Student: The target is the CopY family transcriptional regulator from Candidatus Chisholmbacteria, possibly just one domain of it, and the binder is a nanobody. Residues are counted straight along each chain, not by an antibody scheme.
Target sequence: MKSRTQLGPLQREVMQCLWNERETTVRRVNDCIRKKRPIAYTTVLTVMTRLYRQGLLSREKQGRVFLYSPLVSKGELARSILRETLRSLTQRFGIDAVAAFVQEIEDLPETKLRKLLKKLSRKQ
Starting nanobody: EVQLVESGGGLVQPGGSLRLSCAASDYTSSSYVMGWYRQAPGKGREFVAAIESSGETYYADSVKGRFTISRDNSKNTVYLQMNSLRAEDTAVYYCAAREGGFVGFAYWGQGTQVTVSS

The predicted pose of the binder on its target:
């Protein structure tokens, strides 16, 4: 798969469980997801192995199991997904995508918009 | 395209120290997760350390307490300070870069040899 592919929904679910536990096993991630929906252990194993090979997780062998840890914070992942989404929209729709994005921001509730604008102005 | 060039490898005695450097070709590397991987002969690459654009760091258990990753954005450079080196640290060390939300490291350096031997 191409190195610029964004994480899919299941991969994101796995990462969410990992951020909650920091260092964990396939079994614990499987249990975490199963609180919401059924999923096979082998499916989670495959996804976590792939995330490890792709540099989003580290792992260390402990006895007969691996302990996995995330190599990216939730904030960093969110920032990266937003950046790529805006790039993709701009590539497909040009500057109109930026205008549409600004309009959606302006349609947010006023208190939420004020908070976001303060964060953006501080990143100068 | 980000180009990564490692330096600082060499031969060192057990217990010694080395500092590896990874120079990036442009400032956009400051938005990447930067990492170090190593590969001993006949083995796959293994994770050593990583640092986010925010400065948050990650280490393999085998190097915690001995290795420190840091970055200097003014020089577009990431460092790996390696202390208390052991024979099992002998490997080619690779610098790598990844955008945080993308799958896989997109950019790799050529590697620098670290040999820990008496």
């Amino acid at each position: 798969m191409k190195s610029r592919t964004q994480l899919g929904p299941l991969q994101r679910e796995v990462m969410q469980c990992l951020w909650n536990e920091r260092e964990t096993t396939v079994r614990r991630v499987n249990d975490c997801i199963r609180k919401k929906r059924p999923i096979a252990y082998t499916t989670v194993l495959t996804v976590m192995t792939r995330l490890y090979r792709q540099g989003l997780l580290s792992r260390e062998k402990q006895g007969r199991v691996f302990l996995y840890s995330p190599l990216v914070s939730k904030g960093e992942l969110a920032r990266s997904i937003l950046r790529e989404t805006l790039r993709s929209l701009t590539q497909r729709f040009g500057i109109d995508a930026v205008a549409a994005f600004v309009q959606e921001i302006e349609d947010l509730p006023e208190t939420k918009l004020r908070k976001l604008l303060k964060k953006l102005s501080r990143k100068q | 395209e980000v180009q990564l060039v490692e330096s600082g490898g060499g031969l060192v005695q057990p217990g010694g120290s080395l500092r590896l450097s990874c120079a990036a070709s442009d400032y956009t590397s400051s938005s990447y997760v930067m990492g170090w991987y190593r590969q001993a002969p006949g083995k796959g690459r293994e994770f050593v350390a990583a640092i986010e654009s925010s400065g948050e760091t990650y280490y393999a258990d085998s190097v915690k307490g001995r290795f420190t990753i840091s970055r200097d954005n003014s020089k577009n450079t990431v460092y790996l300070q390696m202390n208390s080196l052991r024979a099992e640290d002998t490997a080619v060390y690779y610098c790598a870069a990844r955008e945080g939300g993308f799958v896989g490291f997109a950019y790799w350096g050529q590697g620098t040899q670290v040999t820990v031997s008496s």
Every structure here, and every gain, loss or tie, is a computed estimate, not a measurement. The starting nanobody is the first template. Can you tell me, is the G100D variant, in CDR3, better, worse, or the same as the template for binding the target?

Tutor: Worse, by prediction. The change puts a negatively charged side chain where glycine has none. Neither the template nor the variant settles into a pose that can be trusted, so the contacts can't explain the drop. The template stays as it was.

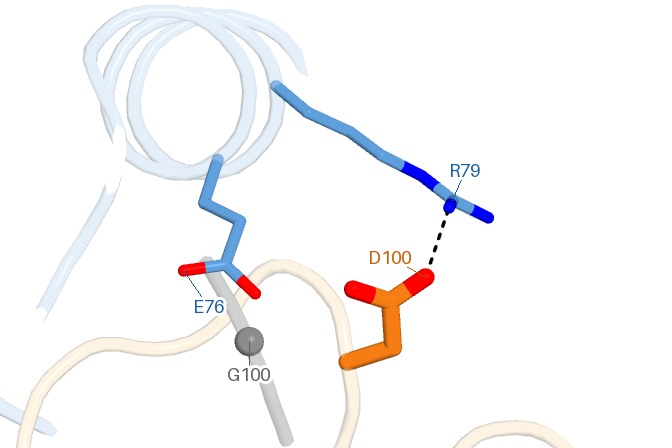
Close-up of G100D, with the old binder laid onto the new pose, the old side chain gray, the new one orange, and target residues E76 and R79 blue. Here and below, any dashes link polar atoms that lie close in one sampled model; the text follows the consensus of the predictions, so the two can differ.

Student: Further along CDR3, how would you describe the impact of G104T on binding?

Tutor: Negative, most likely, according to the model. Threonine adds a small, branched, polar side chain to a bare glycine position. Again there is no reliable pose before or after, so the reason stays open. The template is still the starting sequence.

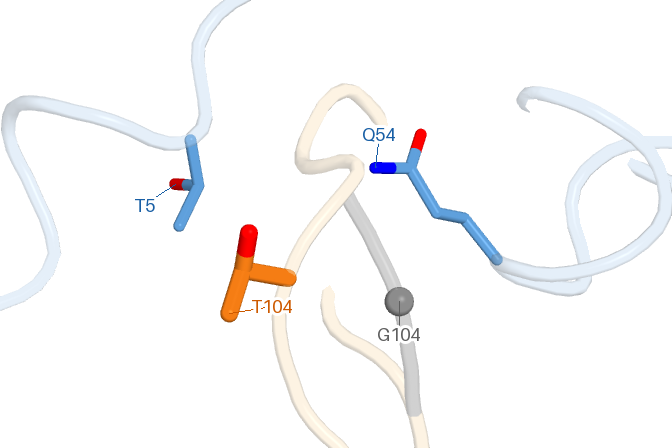
Close-up of G104T, with T5 and Q54 of the target drawn.

Student: Back at position 100, what is the expected binding outcome of G100A?

Tutor: Probably improved binding. The starting G100 has no dependable pose to compare with, but in the variant A100 rests against the target's E76. A plausible reading is that a small, uncharged side chain gives this spot some contact without crowding it. G100A is carried forward into the template.

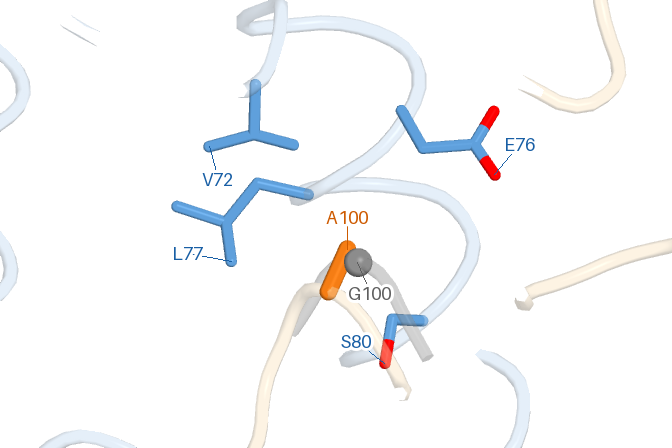
Close-up of G100A, with V72, E76, L77 and S80 of the target drawn.

Student: Now CDR2. Tell me what E52A does to affinity for the target.

Tutor: It lowers it, and by a large margin, in the predictions. In the template, the binder's E52 touches V72, S73 and E76 of the target, and its side chain hydrogen-bonds to S73, both to the backbone and to the side chain. It does this despite sitting near the like charge of E76. Alanine can't make those side-chain hydrogen bonds, which probably matters here, and the variant has no trustworthy pose. The template keeps E52.

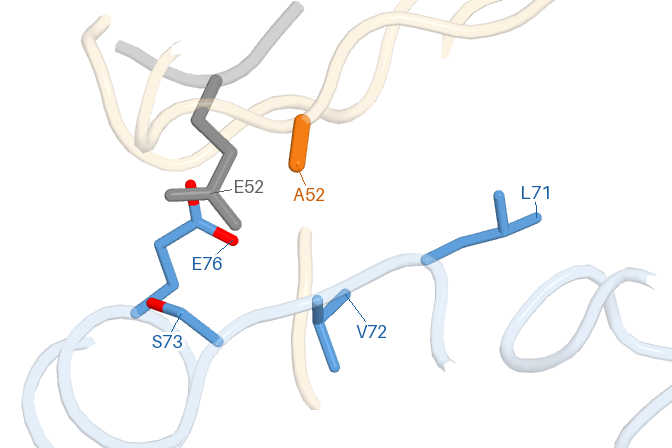
Close-up of E52A, with L71, V72, S73 and E76 of the target drawn.

Student: Two positions along in CDR2, is the S54Y variant better, worse, or the same as the template?

Tutor: Better, the model suggests. S54 only grazes the target's E76 and R79, while Y54 lies firmly against R79. The larger aromatic side chain probably offers more surface to that arginine. Other contacts shift too: the binder's V33 now meets E76, and F105 moves from K2 and R4 to Q54 and G55, while Y58 loses its touch on P70. So the gain may not come from Y54 alone. The template now carries G100A and S54Y.

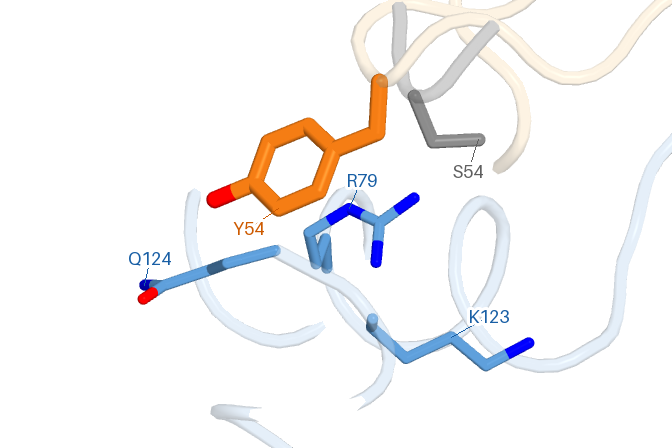
Close-up of S54Y, with R79, K123 and Q124 of the target drawn.

Student: Y58 is also in CDR2. How would you describe the impact of Y58H on binding?

Tutor: Negative, most likely, as modelled. Y58 lies against the target's L71 and V72, and its side chain hydrogen-bonds to the backbone of S73. H58 bonds to the backbone of P70 instead and keeps only L71 as a packing partner. Histidine is smaller and more polar than tyrosine, so it is probably a poorer match for that greasy pair. The template keeps Y58.

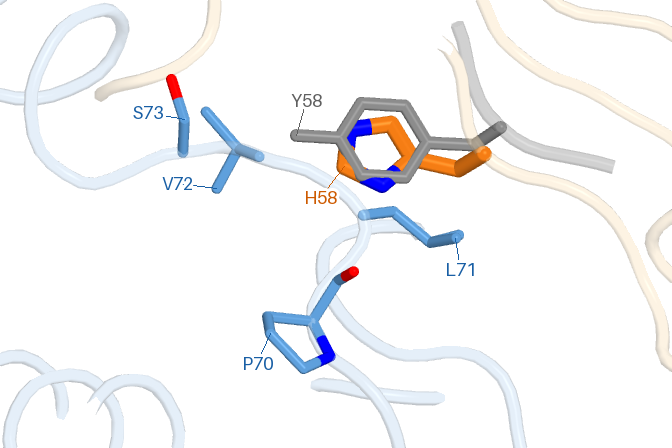
Close-up of Y58H, with P70, L71, V72 and S73 of the target drawn.

Student: In CDR3, beside A100, what is the expected binding outcome of G101L?

Tutor: Probably improved binding. The backbone of G101 already hydrogen-bonds with the backbone of the target's L7 and to S80, and L101 keeps both bonds. What it adds is a side chain that nestles among Q6, L77, S80, I81 and E84. Nonpolar leucine probably suits a spot that includes L77 and I81. The binder's E52 also gains a salt bridge with R79, which may contribute. G101L joins the template.

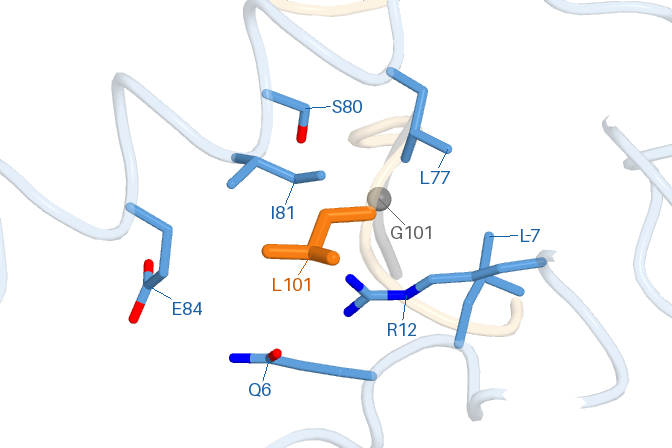
Close-up of G101L, with Q6, L7, R12, L77, S80, I81 and E84 of the target drawn.

Student: Next along is F102. Tell me what F102H does to affinity for the target.

Tutor: It is predicted to lower it greatly. F102 lies against the target's R4, Q6 and E84, whereas H102 touches T5 and Q6. The loss of a large, nonpolar ring is a likely factor. Contacts made by other binder residues go as well: the salt bridges from E52 to R79 and from E99 to R4, and the hydrogen bond from R98's side chain to the backbone of Q54. The template keeps F102.

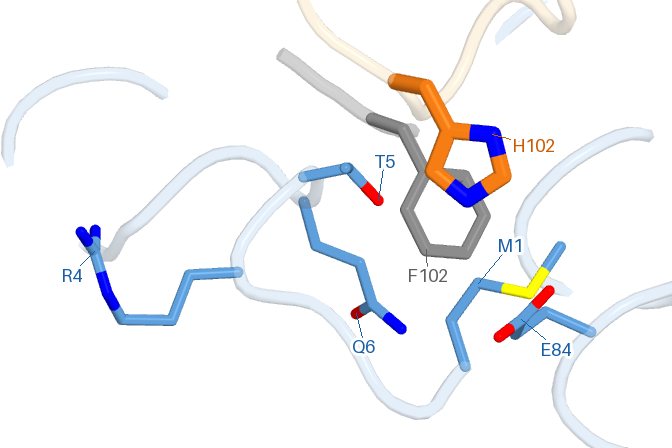
Close-up of F102H, with M1, R4, T5, Q6 and E84 of the target drawn.

Student: Returning to CDR2, is the E52V variant better, worse, or the same as the template for binding the target?

Tutor: Much worse, by prediction. E52 now has its salt bridge with the target's R79 as well as its hydrogen bonds to S73. Valine has neither the charge nor the polar atoms to replace them, which probably explains the drop. No reliable pose remains, so there are no new contacts to weigh. The template is unchanged.

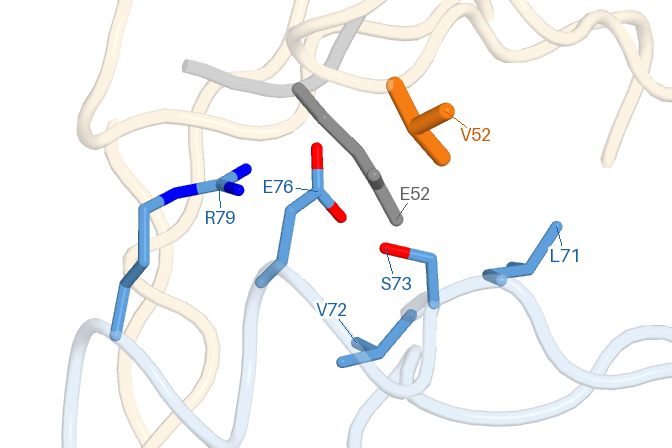
Close-up of E52V, with L71, V72, S73, E76 and R79 of the target drawn.

Student: Glutamine is closer to glutamate in size and is still polar. How would you describe the impact of E52Q on binding?

Tutor: Negative, most likely, though the predicted drop is smaller than with alanine or valine. Q52 still touches V72, S73 and E76 of the target, and its side chain hydrogen-bonds to the backbones of L71 and S73. The salt bridge with R79 is gone, and losing the negative charge is a likely cost, even though it also removes the like charge near E76. Elsewhere, the binder's S31 loses R83 and Y58 loses its hydrogen bond to S73, while V33 gains V72 and F47 gains S58. The template keeps E52.

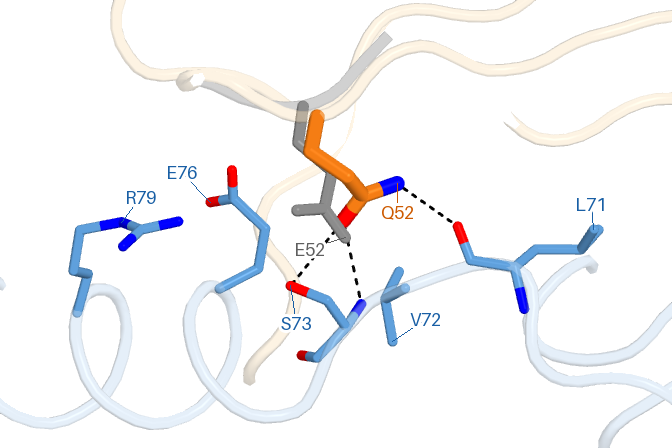
Close-up of E52Q, with L71, V72, S73, E76 and R79 of the target drawn.

Student: At position 100, which is alanine in the template, what is the expected binding outcome of A100E?

Tutor: Probably diminished binding, and by a lot. A100 sits against the target's V72, E76 and L77. Glutamate would bring a longer side chain and a negative charge to a spot beside E76, so crowding and repulsion are both likely problems. The variant gives no pose firm enough to show which matters more. The template keeps A100.

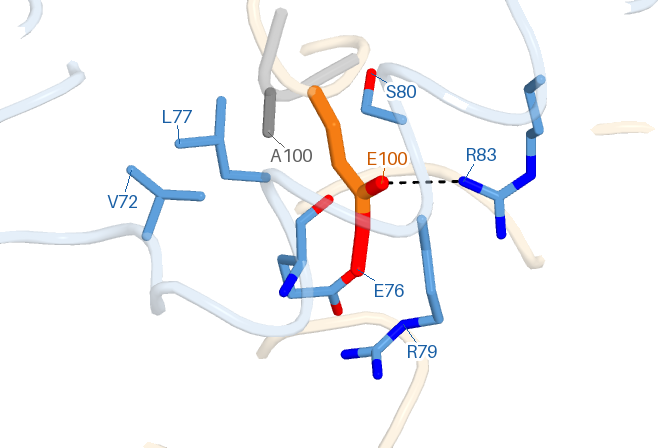
Close-up of A100E, with V72, E76, L77, R79, S80 and R83 of the target drawn.

Student: Y58F removes only the tyrosine's hydroxyl. Tell me what it does to affinity for the target.

Tutor: It leaves it about unchanged, in the predictions. F58 still lies against the target's L71 and V72 but loses the hydrogen bond to the backbone of S73. The binder's D61 also drops its contact with E60, a residue of like charge. The ring's nonpolar contact therefore seems to count for more than the hydroxyl. With no clear gain, the template keeps Y58.

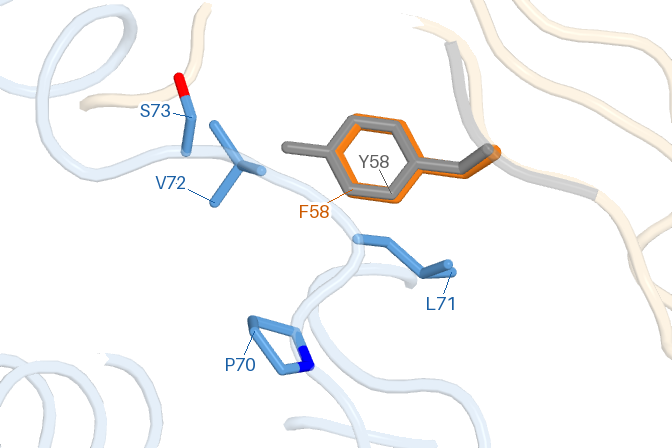
Close-up of Y58F, with P70, L71, V72 and S73 of the target drawn.

Student: In CDR3, F102L keeps a nonpolar side chain but gives up the ring. Is this variant better, worse, or the same as the template?

Tutor: Much worse, the model indicates. F102 meets the target's R4, Q6 and E84, and the leucine variant has no pose solid enough to show what replaces those contacts. Since leucine is nonpolar too, the size or aromatic character of phenylalanine probably matters here. The template keeps F102.

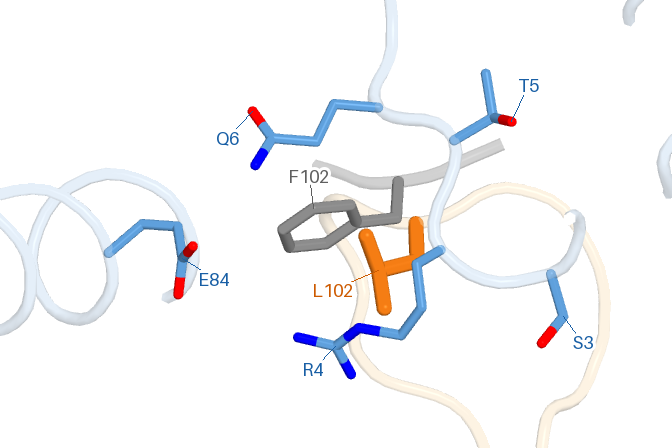
Close-up of F102L, with S3, R4, T5, Q6 and E84 of the target drawn.

Student: How would you describe the impact of G104K, also in CDR3, on binding?

Tutor: Negligible, most likely, by the model's estimate. G104 has only a glancing contact with the target's Q54, and K104 holds no lasting contact at all. A long, charged side chain that finds no partner probably has little to add. The template keeps G104.

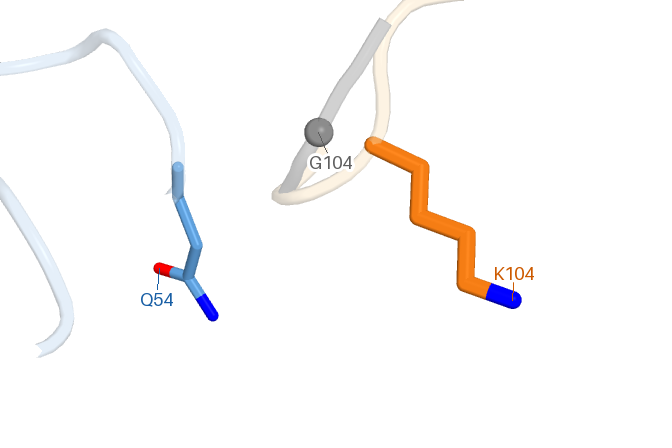
Close-up of G104K, with Q54 of the target drawn.

Student: In CDR2 again, what is the expected binding outcome of Y58E?

Tutor: Probably diminished binding, and strongly so. Y58's ring contacts with the target's L71 and V72 have no counterpart in glutamate, which is charged and has no ring. That is a likely reason, but the variant has no dependable pose to confirm it. The template keeps Y58.

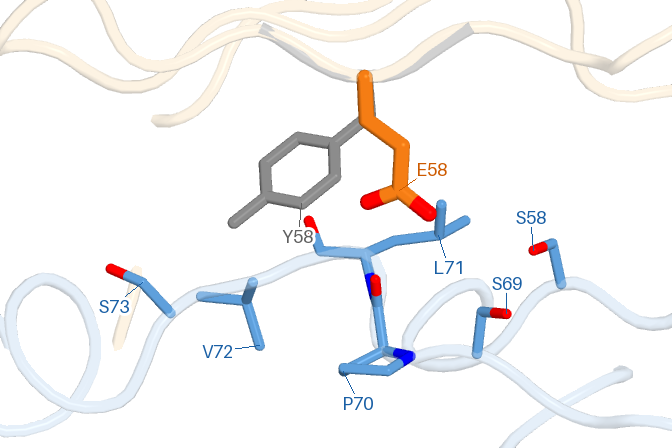
Close-up of Y58E, with the variant laid onto the earlier design's pose and S58, S69, P70, L71, V72 and S73 of the target drawn.

Student: Y107 lies near the end of CDR3. Tell me what Y107H does to affinity for the target.

Tutor: It leaves it about unchanged, as far as the predictions show. Neither Y107 nor H107 keeps a steady contact with the target, so a small effect is unsurprising. The template keeps Y107.

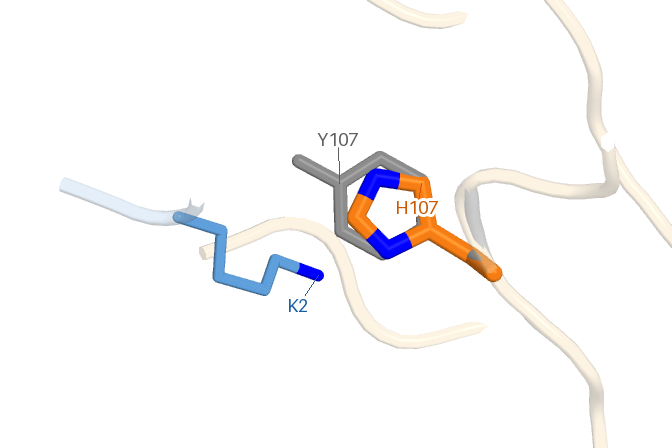
Close-up of Y107H, with K2 of the target drawn.

Student: Y107G strips that side chain away altogether. Is the variant better, worse, or the same as the template for binding the target?

Tutor: About the same, by prediction. Position 107 has no steady contact with the target before or after, so the side chain probably does little at the interface. The template keeps Y107.

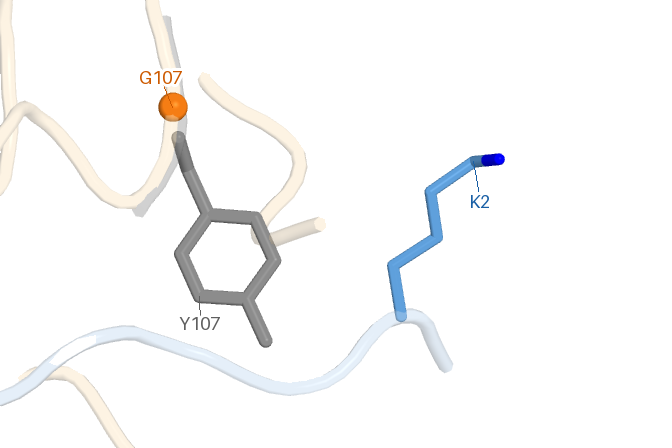
Close-up of Y107G, with K2 of the target drawn.

Student: At position 100, how would you describe the impact of A100W on binding?

Tutor: Negative, most likely, and the predicted loss is large. A100 fits against the target's V72, E76 and L77. Tryptophan is nonpolar but far bulkier, so it probably doesn't fit where alanine does. No trustworthy pose comes out, so the clash is inferred, not seen. The template keeps A100.

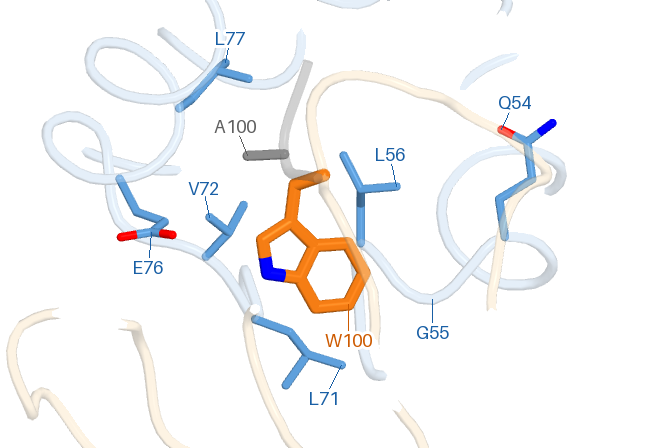
Close-up of A100W, with Q54, G55, L56, L71, V72, E76 and L77 of the target drawn.

Student: Which design is the best overall, and how does it compare with the start?

Tutor: The best is the template as it now stands, the starting nanobody with S54Y+G100A+G101L. It is predicted to bind far better than the start, with moderate confidence in the modelled interface.
Final nanobody: EVQLVESGGGLVQPGGSLRLSCAASDYTSSSYVMGWYRQAPGKGREFVAAIESYGETYYADSVKGRFTISRDNSKNTVYLQMNSLRAEDTAVYYCAAREALFVGFAYWGQGTQVTVSS

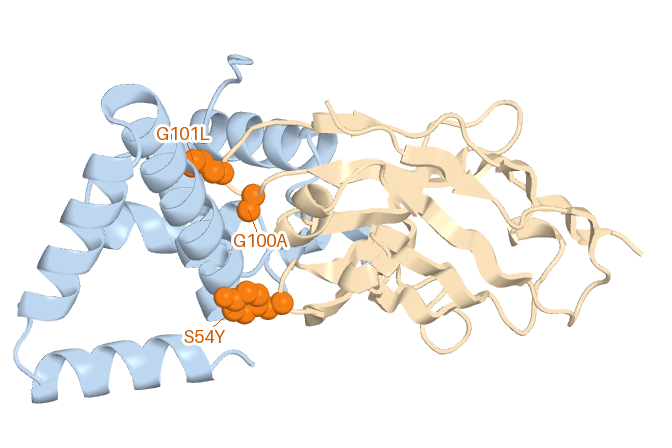
The whole final complex, with the target pale blue, the binder pale orange, and the side chains that differ from the start shown as orange spheres.

Student: So what does this target want from a binder?

Tutor: The predictions favor a nanobody that uses CDR2 and CDR3 together. CDR2 covers the target's loop at L71, V72 and S73 and reaches R79 on the neighboring helix. CDR3 runs between that helix and the loop from R4 to L7.

In CDR2, position 52 favors glutamate: it can hydrogen-bond to S73 and pair with R79. Glutamine keeps part of this, and alanine and valine fare much worse. Position 58 favors a large, mostly nonpolar ring against L71 and V72. Tyrosine and phenylalanine look equivalent, histidine is weaker, and glutamate is worst. At 54, tyrosine is favored over serine, probably for its reach to R79, though other contacts moved with it.

In CDR3, position 100 favors something small and uncharged. Alanine improves on glycine, while aspartate, glutamate and tryptophan all lose out. Position 101 favors leucine over glycine, with its side chain among L77, I81 and their neighbors. Position 102 favors phenylalanine, since neither histidine nor leucine can stand in for it.

Position 107 looks tolerant. Position 104 is less clear: threonine hurt in the starting design, while lysine made little difference in a later one. Other binder residues, such as R98, E99 and V103, also touch the target in the model, but no variant tests them.

The things to avoid are acids at 100 or 58, bulk at 100, and the loss of the charge at 52 or the ring at 102.